Mutations in an antibody Fv modelled against ribosomal protein bS16

The binder covers a surface of small ribosomal subunit protein bS16, from Chloroflexota, that combines strands, exposed loops and a helical stretch rich in basic residues. All structures and outcomes here are unverified predictions from a structural model.

Target: MIKLRLRRTGSKKRPSYRIVVAPSTAPRDGRFLEIVGYYNPLNDPPTVSVKEARLFHWLSVGGQMTDSLKRILKYHGTIERYNLFKSGELTKEDLDVDTDKEGKVAESTETEVSEVEAPEIEMPEVELPTSG

Starting Fv: VH: EVQLVESGGGLVQPGGSLRLSCAASGFDLDDVTMHWVRQAPGKGLEWVARIGYAGRNIRYADSVKGRFTISADTSKNTAYLQMNSLRAEDTAVYYCAKDDILFPYDGMDVWGQGTLVTVSS VL: DIQMTQSPSSLSASVGDRVTITCRASQDISKNKVQDLAWYQQKPGKAPKLLIYWATDLQSGVPSRFSGSGSGTDFTLTISSLQPEDFATYYCQQYYSPYPTFGQGTKVEIK

Folding the sequences together gives this model.
């Protein structure tokens, strides 16, 4: 069973979250299969960035979102876009369009995020700072 | 379980100062946005200030800006409201309340029981 | 500032009555079809208690006789069958802006 969930990254003073795909048997701070987005709660308002094609693929093959992720994605409009994609009202060409991101509080220092399609395992074992 | 407890209220003269404390238990203060909300006797609720994670995203109501300072000490799991240049219209019960860092859009889900501040000669 | 106006200011009702309280925002408070509106219940001498968020979603532990509706600027809290413990003051609140504001309150009294 595949889960989609938030994985905390960043420092204690600058928390951020990756939206990750992981086996349901994996520890919450353990390995994950793919990063499909990020969530930054420190922005005002908080911002979400998703790789829609990858996220919608995993949802379509039975991936399950945690309640926390579901609520964040609902508020930011991603769940509605997934429903439109399932119905055929959005097509694959409509996904991940650069100007499609809503939360463009333009001058945010959160800046241009270069979303490179390179899901190769770049830093699989970086996580698990001794919490604390 | 999850609790917020305010303290530090009392009687103070106009122009005086007072510091309120909001002690959190059952959760980590680093995981929430903290708010102060006040209620004058017989009146409705008035939002006062908020502080986000790591002291970010601090906001004040216009009625208190420049006089009140919200802060947090994560080592004590406690938020504070420093109130200076107090006026009679600041007389109220002061509540602290939280919302979740992950869900700052779903209202204030936990409140303390409040602490009374009376500003009177 | 987004002003929130509740109606009525007070009402009298009997146990078992259906009660409706309205809240109007001075501007549209929706984002992606989600409404940034909460409802709170406050009993005398007690802190407010969150009942409803996103205008329609019940907070955990809130009885199903409470429901919310509305969108944009006009919102309604409904109590389908008033119970003795529901006699309280109710507040709406917007959190669309970084400066939350509350309605002035609606007092529900026993008839």
């Amino acid at each position: 069973m595949i889960k989609l969930r938030l994985r905390r990254t960043g420092s204690k003073k600058r928390p951020s979250y990756r939206i990750v795909v992981a086996p349901s048997t994996a520890p919450r701070d353990g390995r994950f299969l793919e990063i499909v987005g990020y969530y930054n709660p420190l922005n005002d308002p908080p911002t979400v960035s998703v790789k829609e094609a990858r996220l919608f693929h995993w949802l379509s093959v039975g991936g399950q979102m945690t309640d926390s992720l579901k609520r964040i994605l609902k508020y930011h409009g991603t769940i509605e876009r997934y429903n439109l994609f399932k119905s055929g009202e959005l097509t694959k060409e409509d996904l991940d369009v650069d100007t499609d991101k809503e939360g463009k509080v333009a001058e945010s220092t959160e800046t241009e995020v270069s979303e490179v399609e390179a899901p190769e395992i770049e830093m699989p074992e970086v996580e698990l700072p001794t919490s604390g | 379980e999850v609790q917020l407890v305010e303290s530090g209220g009392g009687l103070v003269q106009p122009g005086g100062s007072l510091r309120l404390s909001c002690a959190a238990s059952g959760f980590d203060l680093d995981d929430v946005t903290m708010h102060w909300v006040r209620q004058a006797p017989g009146k409705g609720l008035e939002w006062v200030a908020r502080i986000g994670y790591a002291g970010r995203n601090i906001r004040y109501a216009d009625s208190v800006k420049g006089r009140f300072t919200i802060s947090a000490d994560t080592s004590k799991n406690t938020a504070y409201l420093q109130m200076n240049s107090l006026r009679a219209e600041d007389t109220a019960v002061y509540y602290c309340a939280k919302d979740d860092i992950l869900f700052p859009y779903d209202g204030m889900d936990v409140w303390g029981q409040g602490t009374l501040v009376t500003v009177s000669s | 500032d987004i002003q929130m106006t509740q109606s009525p200011s007070s009402l009298s009702a009997s146990v078992g009555d259906r009660v409706t309280i309205t809240c109007r925002a001075s501007q549209d408070i929706s984002k992606n079809k989600v409404q940034d509106l909460a409802w709170y219940q406050q009993k005398p001498g007690k802190a407010p208690k969150l009942l409803i968020y996103w205008a329609t979603d019940l907070q955990s532990g809130v009885p199903s006789r409470f429901s919310g509706s509305g969108s944009g600027t006009d919102f309604t809290l409904t109590i389908s069958s008033l119970q003795p413990e529901d006699f309280a003051t109710y507040y709406c609140q917007q959190y669309y802006s970084p400066y939350p504001t509350f309605g002035q309150g609606t007092k529900v009294e026993i008839k």

Binder residues carry the prefix H: (heavy chain) or L: (light chain), and unprefixed residues belong to the target. Numbering is sequential along each chain. Each variant is compared with the parent sequence, the best design up to that point.

(1) H:Asn57→Asp replaces a CDR-H2 residue that touches Asp44 and hydrogen-bonds to the Leu42 backbone; H:Tyr105→Ile replaces a CDR-H3 ring lying against Pro46 and Tyr75. The predicted effect on binding is a reduction. The pose shifts, H:Asp57 makes no stable contact, and H:Ile105 retains only Tyr75. Repulsion from Asp44 and the smaller packing surface may both contribute.

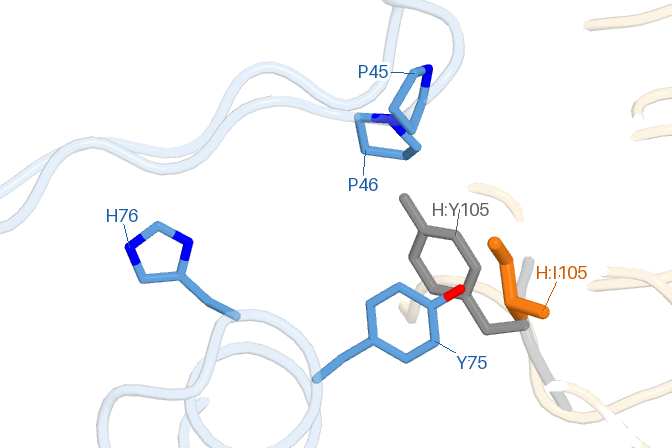
H:Tyr105→Ile near Pro46 and Tyr75, with the old side chain gray, the new one orange and target residues blue. Only one of the repeated predictions is pictured each time, with dashes for its possible hydrogen bonds; the text goes by what most predictions agree on, which may be fewer bonds.

(2) H:Leu102→Ala shortens a CDR-H3 side chain nestled against Leu6, Tyr17 and Tyr39, while H:Asp106→Asn neutralizes a salt-bridge partner of Arg71. In simulations, this variant is predicted to bind less favorably than the parent sequence. H:Ala102 keeps only its backbone hydrogen bond to Tyr39, and H:Asn106 grazes Arg71. Losing either hydrophobic burial or charge pairing could explain the decline.

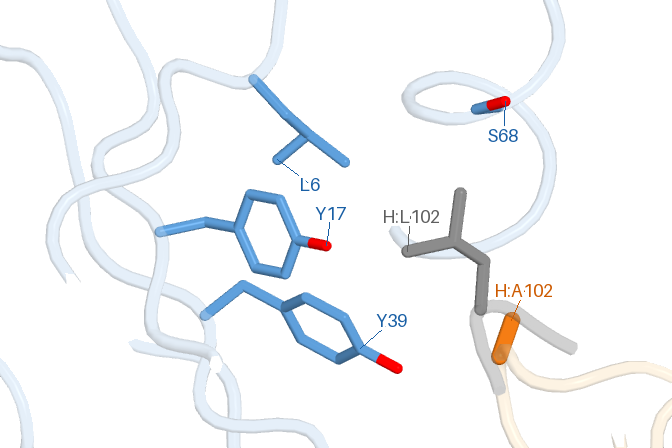
H:Leu102→Ala beside Leu6, Tyr17 and Tyr39.

(3) H:Ile101→Leu alters a CDR-H3 residue that only brushes Pro15, Tyr39 and Pro41, and H:Asp106→Glu lengthens the acid paired with Arg71. The resulting Fv is predicted to be a tighter binder and becomes the parent sequence. In a shifted pose, H:Leu101 rests on Pro41 and H:Glu106 preserves the salt bridge. Both mutations keep their chemistry while changing reach, which may improve the fit.

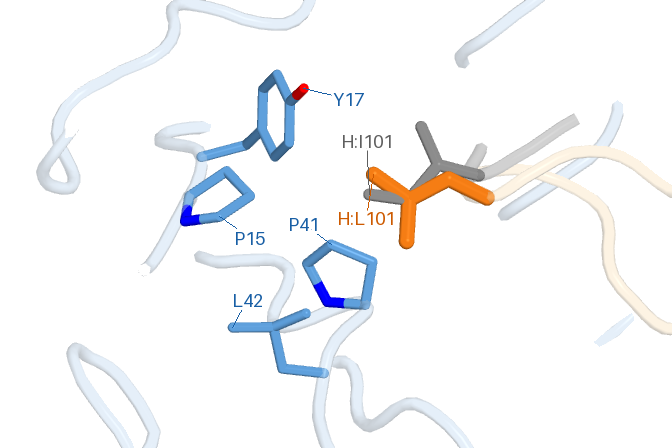
H:Ile101→Leu beside Pro15, Tyr17, Pro41 and Leu42.

(4) H:Arg50→Lys changes a CDR-H2 residue salt-bridged to Asp44; H:Phe103→Tyr adds a hydroxyl to the ring contacting Ser68, Arg71 and Ile72. Judged against the parent sequence, computed binding declines. H:Lys50 keeps the bridge, and H:Tyr103 hydrogen-bonds to Ser68 but leaves Ile72. The pose shifts, moving H:Pro104 from Pro46 to Ile72 and Tyr75. These trades offer no clear explanation.

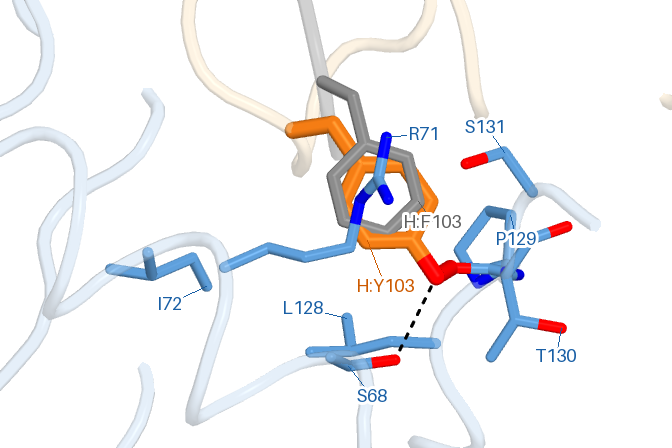
H:Phe103→Tyr near Ser68, Arg71 and Ile72.

(5) H:Tyr53→Glu removes a CDR-H2 ring that lies against Lys13, Pro15 and Leu42 and hydrogen-bonds to Arg8 and the Lys12 backbone. H:Arg56→His replaces a residue touching Leu42, close to the like-charged Arg14. The modelled complex forms less favorably. The pose shifts, H:His56 stays on Leu42, and H:Glu53 merely skims Pro41 and Leu42. Despite the basic neighbors, glutamate finds no salt bridge and probably substitutes poorly for the ring.

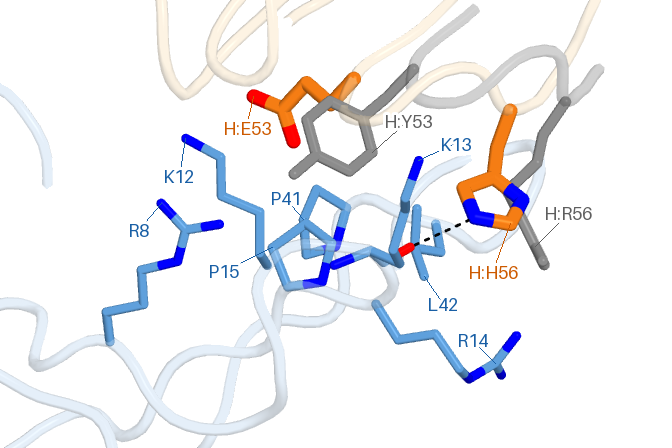
H:Tyr53→Glu and H:Arg56→His near Arg8, Lys13, Arg14, Pro15 and Leu42.

(6) H:Arg50→Leu and H:Arg59→His replace both CDR-H2 arginines that form salt bridges with Asp44. The result is a looser predicted binder. In the altered pose, H:Leu50 has no lasting contact and H:His59 scarcely reaches Asp44. That carboxylate loses both positive partners, a likely cause.

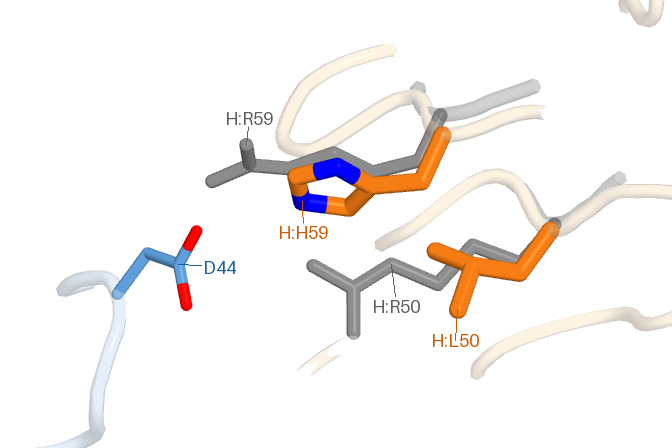
H:Arg50→Leu and H:Arg59→His around Asp44.

(7) H:Tyr53→Glu again removes the ring contacting Arg8, Lys12, Lys13, Pro15 and Leu42, now with H:Arg56→Asn at the position near Arg14 and Leu42. The predicted effect is a large reduction in binding. The pose moves: H:Glu53 contacts Pro15 and Leu42, H:Asn56 grazes Arg14, and H:Asp31 gains a salt bridge to Arg8. The lost ring is again a suspect, but the contacts do not explain why asparagine fares worse than histidine at H:56.

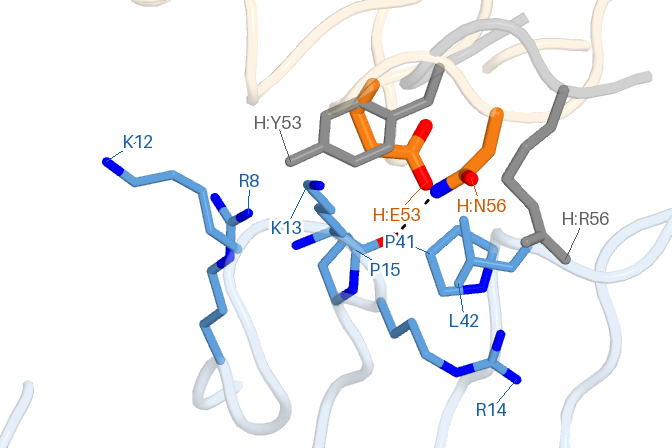
H:Tyr53→Glu and H:Arg56→Asn near Arg8, Lys13, Arg14, Pro15 and Leu42.

(8) H:Glu106→Asp restores the shorter partner for Arg71. L:Asn32→Gly removes a CDR-L1 side chain at a position that touches His76 and Gly77 and hydrogen-bonds to the backbones of Tyr75 and His76. In simulations, the variant's predicted binding is far less favorable. The model cannot place it reliably, so its contacts are unknown. Because the starting Fv accommodates H:Asp106, the glycine is the likelier cause, though it is not tested alone.

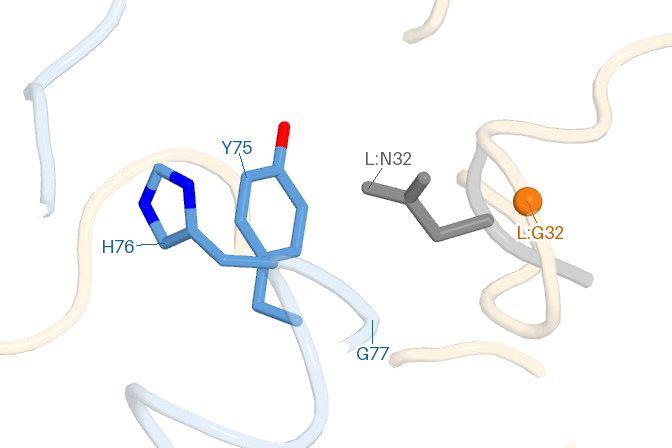
L:Asn32→Gly beside Tyr75, His76 and Gly77.

(9) H:Gly52→Lys adds a side chain at a CDR-H2 position without stable contacts, and H:Phe103→His changes the ring against Ser68, Arg71 and Ile72. This Fv is expected to bind more tightly and becomes the parent sequence. With the pose shifted, H:Lys52 hydrogen-bonds to the backbones of Pro41 and Asn43, and H:His103 to Ser68 and Arg71. The lysine amine suits exposed carbonyls, and a compact polar ring may suit the helix better than phenylalanine or tyrosine; either could supply the gain.

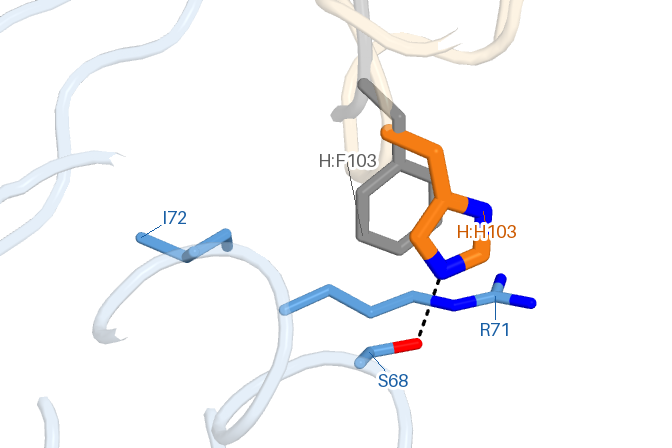
H:Phe103→His beside Ser68, Arg71 and Ile72.

(10) H:Arg59→Val and H:Glu106→Trp replace the salt-bridge partners of Asp44 and Arg71, respectively. The computed effect on binding is a steep drop. H:Val59 loses contact, while H:Trp106 lies against Arg71 without balancing its charge. Aromatic packing apparently cannot make up for two lost ion pairs.

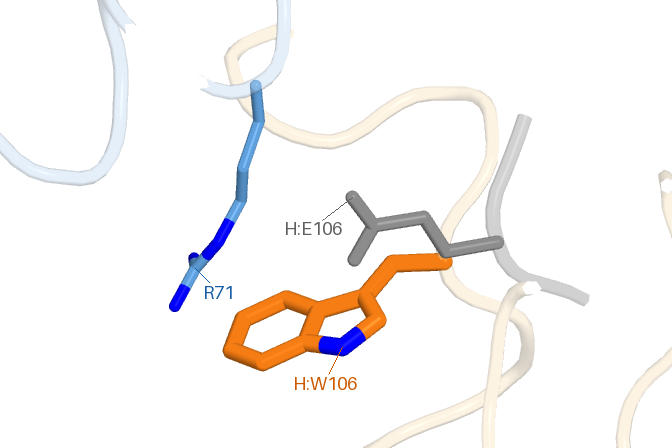
H:Glu106→Trp next to Arg71.

(11) H:Leu101→Asn alters a residue resting on Pro41, with a backbone hydrogen bond to Tyr39. L:Asp36→Trp replaces a CDR-L1 residue that touches and hydrogen-bonds to Tyr75. Modelled binding is much less favorable. The pose shifts; H:Asn101 hardly meets Pro41, and H:Leu102 loses its packing against Tyr39. L:Trp36 contacts Tyr75, but L:Lys31 no longer does. A polar group on the hydrophobic patch, or excess bulk beside Tyr75, may be responsible.

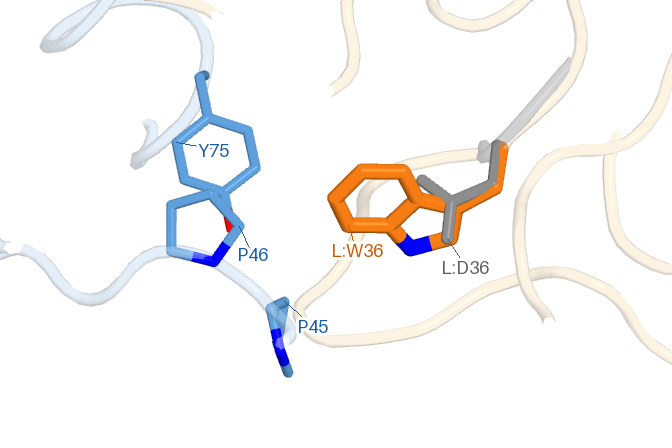
L:Asp36→Trp near Pro45, Pro46 and Tyr75, with the old binder laid onto the new pose.

(12) H:Asp30→Asn neutralizes a CDR-H1 residue grazing Lys12, and H:Arg56→Gly removes the positive charge near Arg14. The variant is a tighter predicted binder and becomes the parent sequence. H:Asn30 brushes Lys12 and Lys13, and H:Gly56 makes no stable contact. H:Tyr53 leaves Lys13 and Leu42, and H:Asn57 loses its hydrogen bond to Leu42. Since contacts are mostly lost, relief of repulsion with Arg14 is a plausible, unconfirmed explanation.

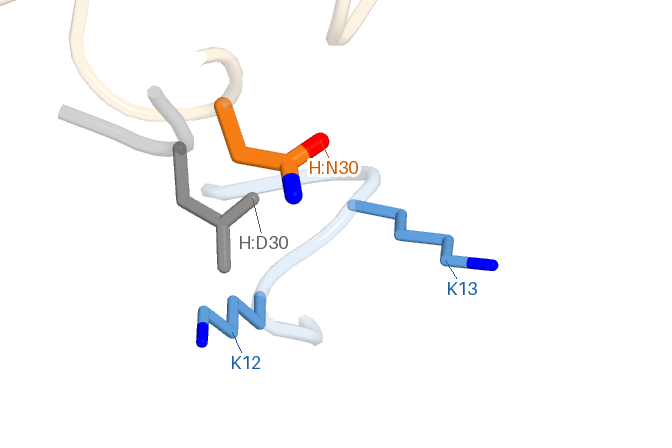
H:Asp30→Asn near Lys12 and Lys13.

(13) H:Asn57→Tyr enlarges a residue now only just touching Asp44, and H:Asp99→Ala changes a CDR-H3 residue with no stable target contact. The modelled effect is a reduction in binding. H:Tyr57 settles against Leu42 and Asp44, while H:Ala99 remains out of contact. The added packing does not explain the decline; H:Asp99 might help shape its loop.

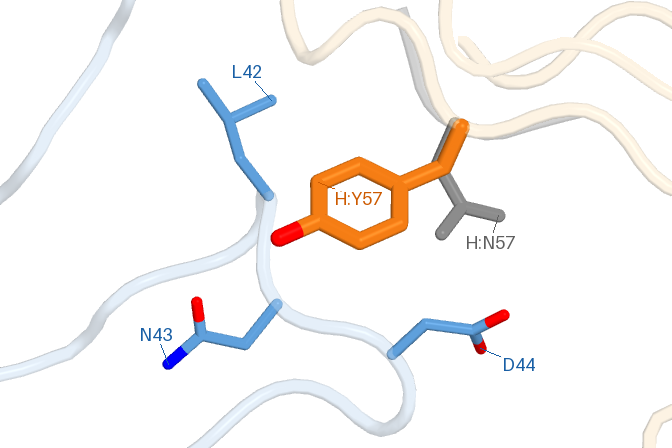
H:Asn57→Tyr near Leu42, Asn43 and Asp44, with the old binder laid onto the new pose.

(14) L:Asp36→Val removes a hydrogen-bonding partner of Tyr75, and L:Tyr95→Leu changes a CDR-L3 residue with no stable target contact. In simulations, the variant is predicted to bind more favorably, and it becomes the parent sequence. L:Val36 only skims Tyr75, and L:Leu95 stays clear of the target. Elsewhere, H:Asp31 pairs with Arg8 and H:Glu106 packs against Arg71, while H:Tyr105 leaves Pro46 and L:Asn32 leaves His76. The benefit may be indirect, and the hydrogen bond from L:Asp36 appears dispensable.

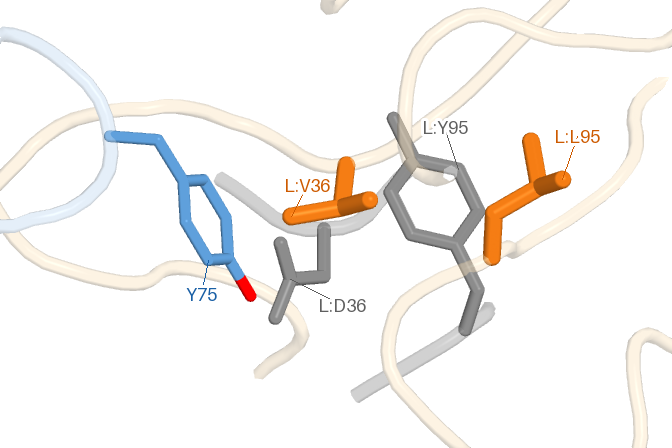
L:Asp36→Val and L:Tyr95→Leu, shown with Tyr75.

(15) H:Asn57→Tyr is combined with L:Pro98→Asp in CDR-L3; both original residues lightly touch Asp44. The resulting Fv is predicted to bind more loosely. H:Tyr57 makes no stable contact, and L:Asp98 puts a negative charge near Asp44. The pose shifts, adding contacts at Pro46 and Tyr75 but breaking the H:Arg50 salt bridge and both H:Lys52 hydrogen bonds. Repulsion is a plausible cause, although the tyrosine also appears in unfavorable variant 13.

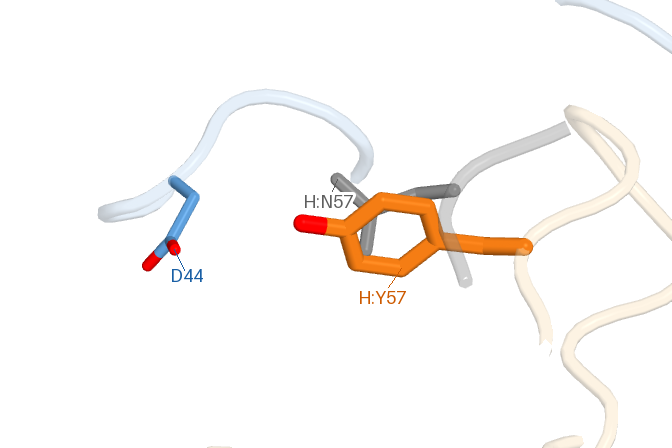
H:Asn57→Tyr near Asp44.

Variant 14 is the best design overall, with a confidently modelled interface and far better predicted binding than the starting Fv. It carries H:Asp30→Asn, H:Gly52→Lys, H:Arg56→Gly, H:Ile101→Leu, H:Phe103→His, H:Asp106→Glu, L:Asp36→Val and L:Tyr95→Leu.

Final Fv: VH: EVQLVESGGGLVQPGGSLRLSCAASGFDLNDVTMHWVRQAPGKGLEWVARIKYAGGNIRYADSVKGRFTISADTSKNTAYLQMNSLRAEDTAVYYCAKDDLLHPYEGMDVWGQGTLVTVSS VL: DIQMTQSPSSLSASVGDRVTITCRASQDISKNKVQVLAWYQQKPGKAPKLLIYWATDLQSGVPSRFSGSGSGTDFTLTISSLQPEDFATYYCQQLYSPYPTFGQGTKVEIK

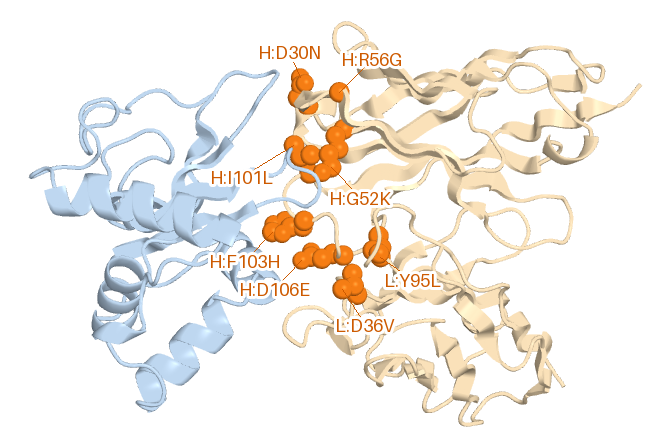
The final complex, with the target pale blue, the binder pale orange and side chains that differ from the start as orange spheres.

Because mutations come in pairs, individual preferences remain inferences. The predictions favor complementary charges: H:Arg50 and H:Arg59 at Asp44, H:Glu106 at Arg71, H:Asp31 at Arg8 and L:Lys33 at Glu80. They favor leucines at H:101 and H:102 over the hydrophobic patch of Leu6, Tyr17, Tyr39, Pro41 and Leu42. Hydrogen bonding suits H:Lys52 at the Pro41 and Asn43 backbones, H:His103 at Ser68 and Arg71, and L:Asn32 at the Tyr75 backbone. H:Tyr105, L:Val34 and L:Trp54 supply nonpolar cover along Arg71, Lys74 and Tyr75, while small, uncharged residues suffice at H:56 and L:36.

The predictions argue against acids near Asp44, removal of its arginine partners, a neutral residue at H:106, and small or polar replacements for the CDR-H3 leucines. Glutamate at H:53, tyrosine at H:57, glycine at L:32 and tryptophan at L:36 appear only in variants with weaker predicted binding.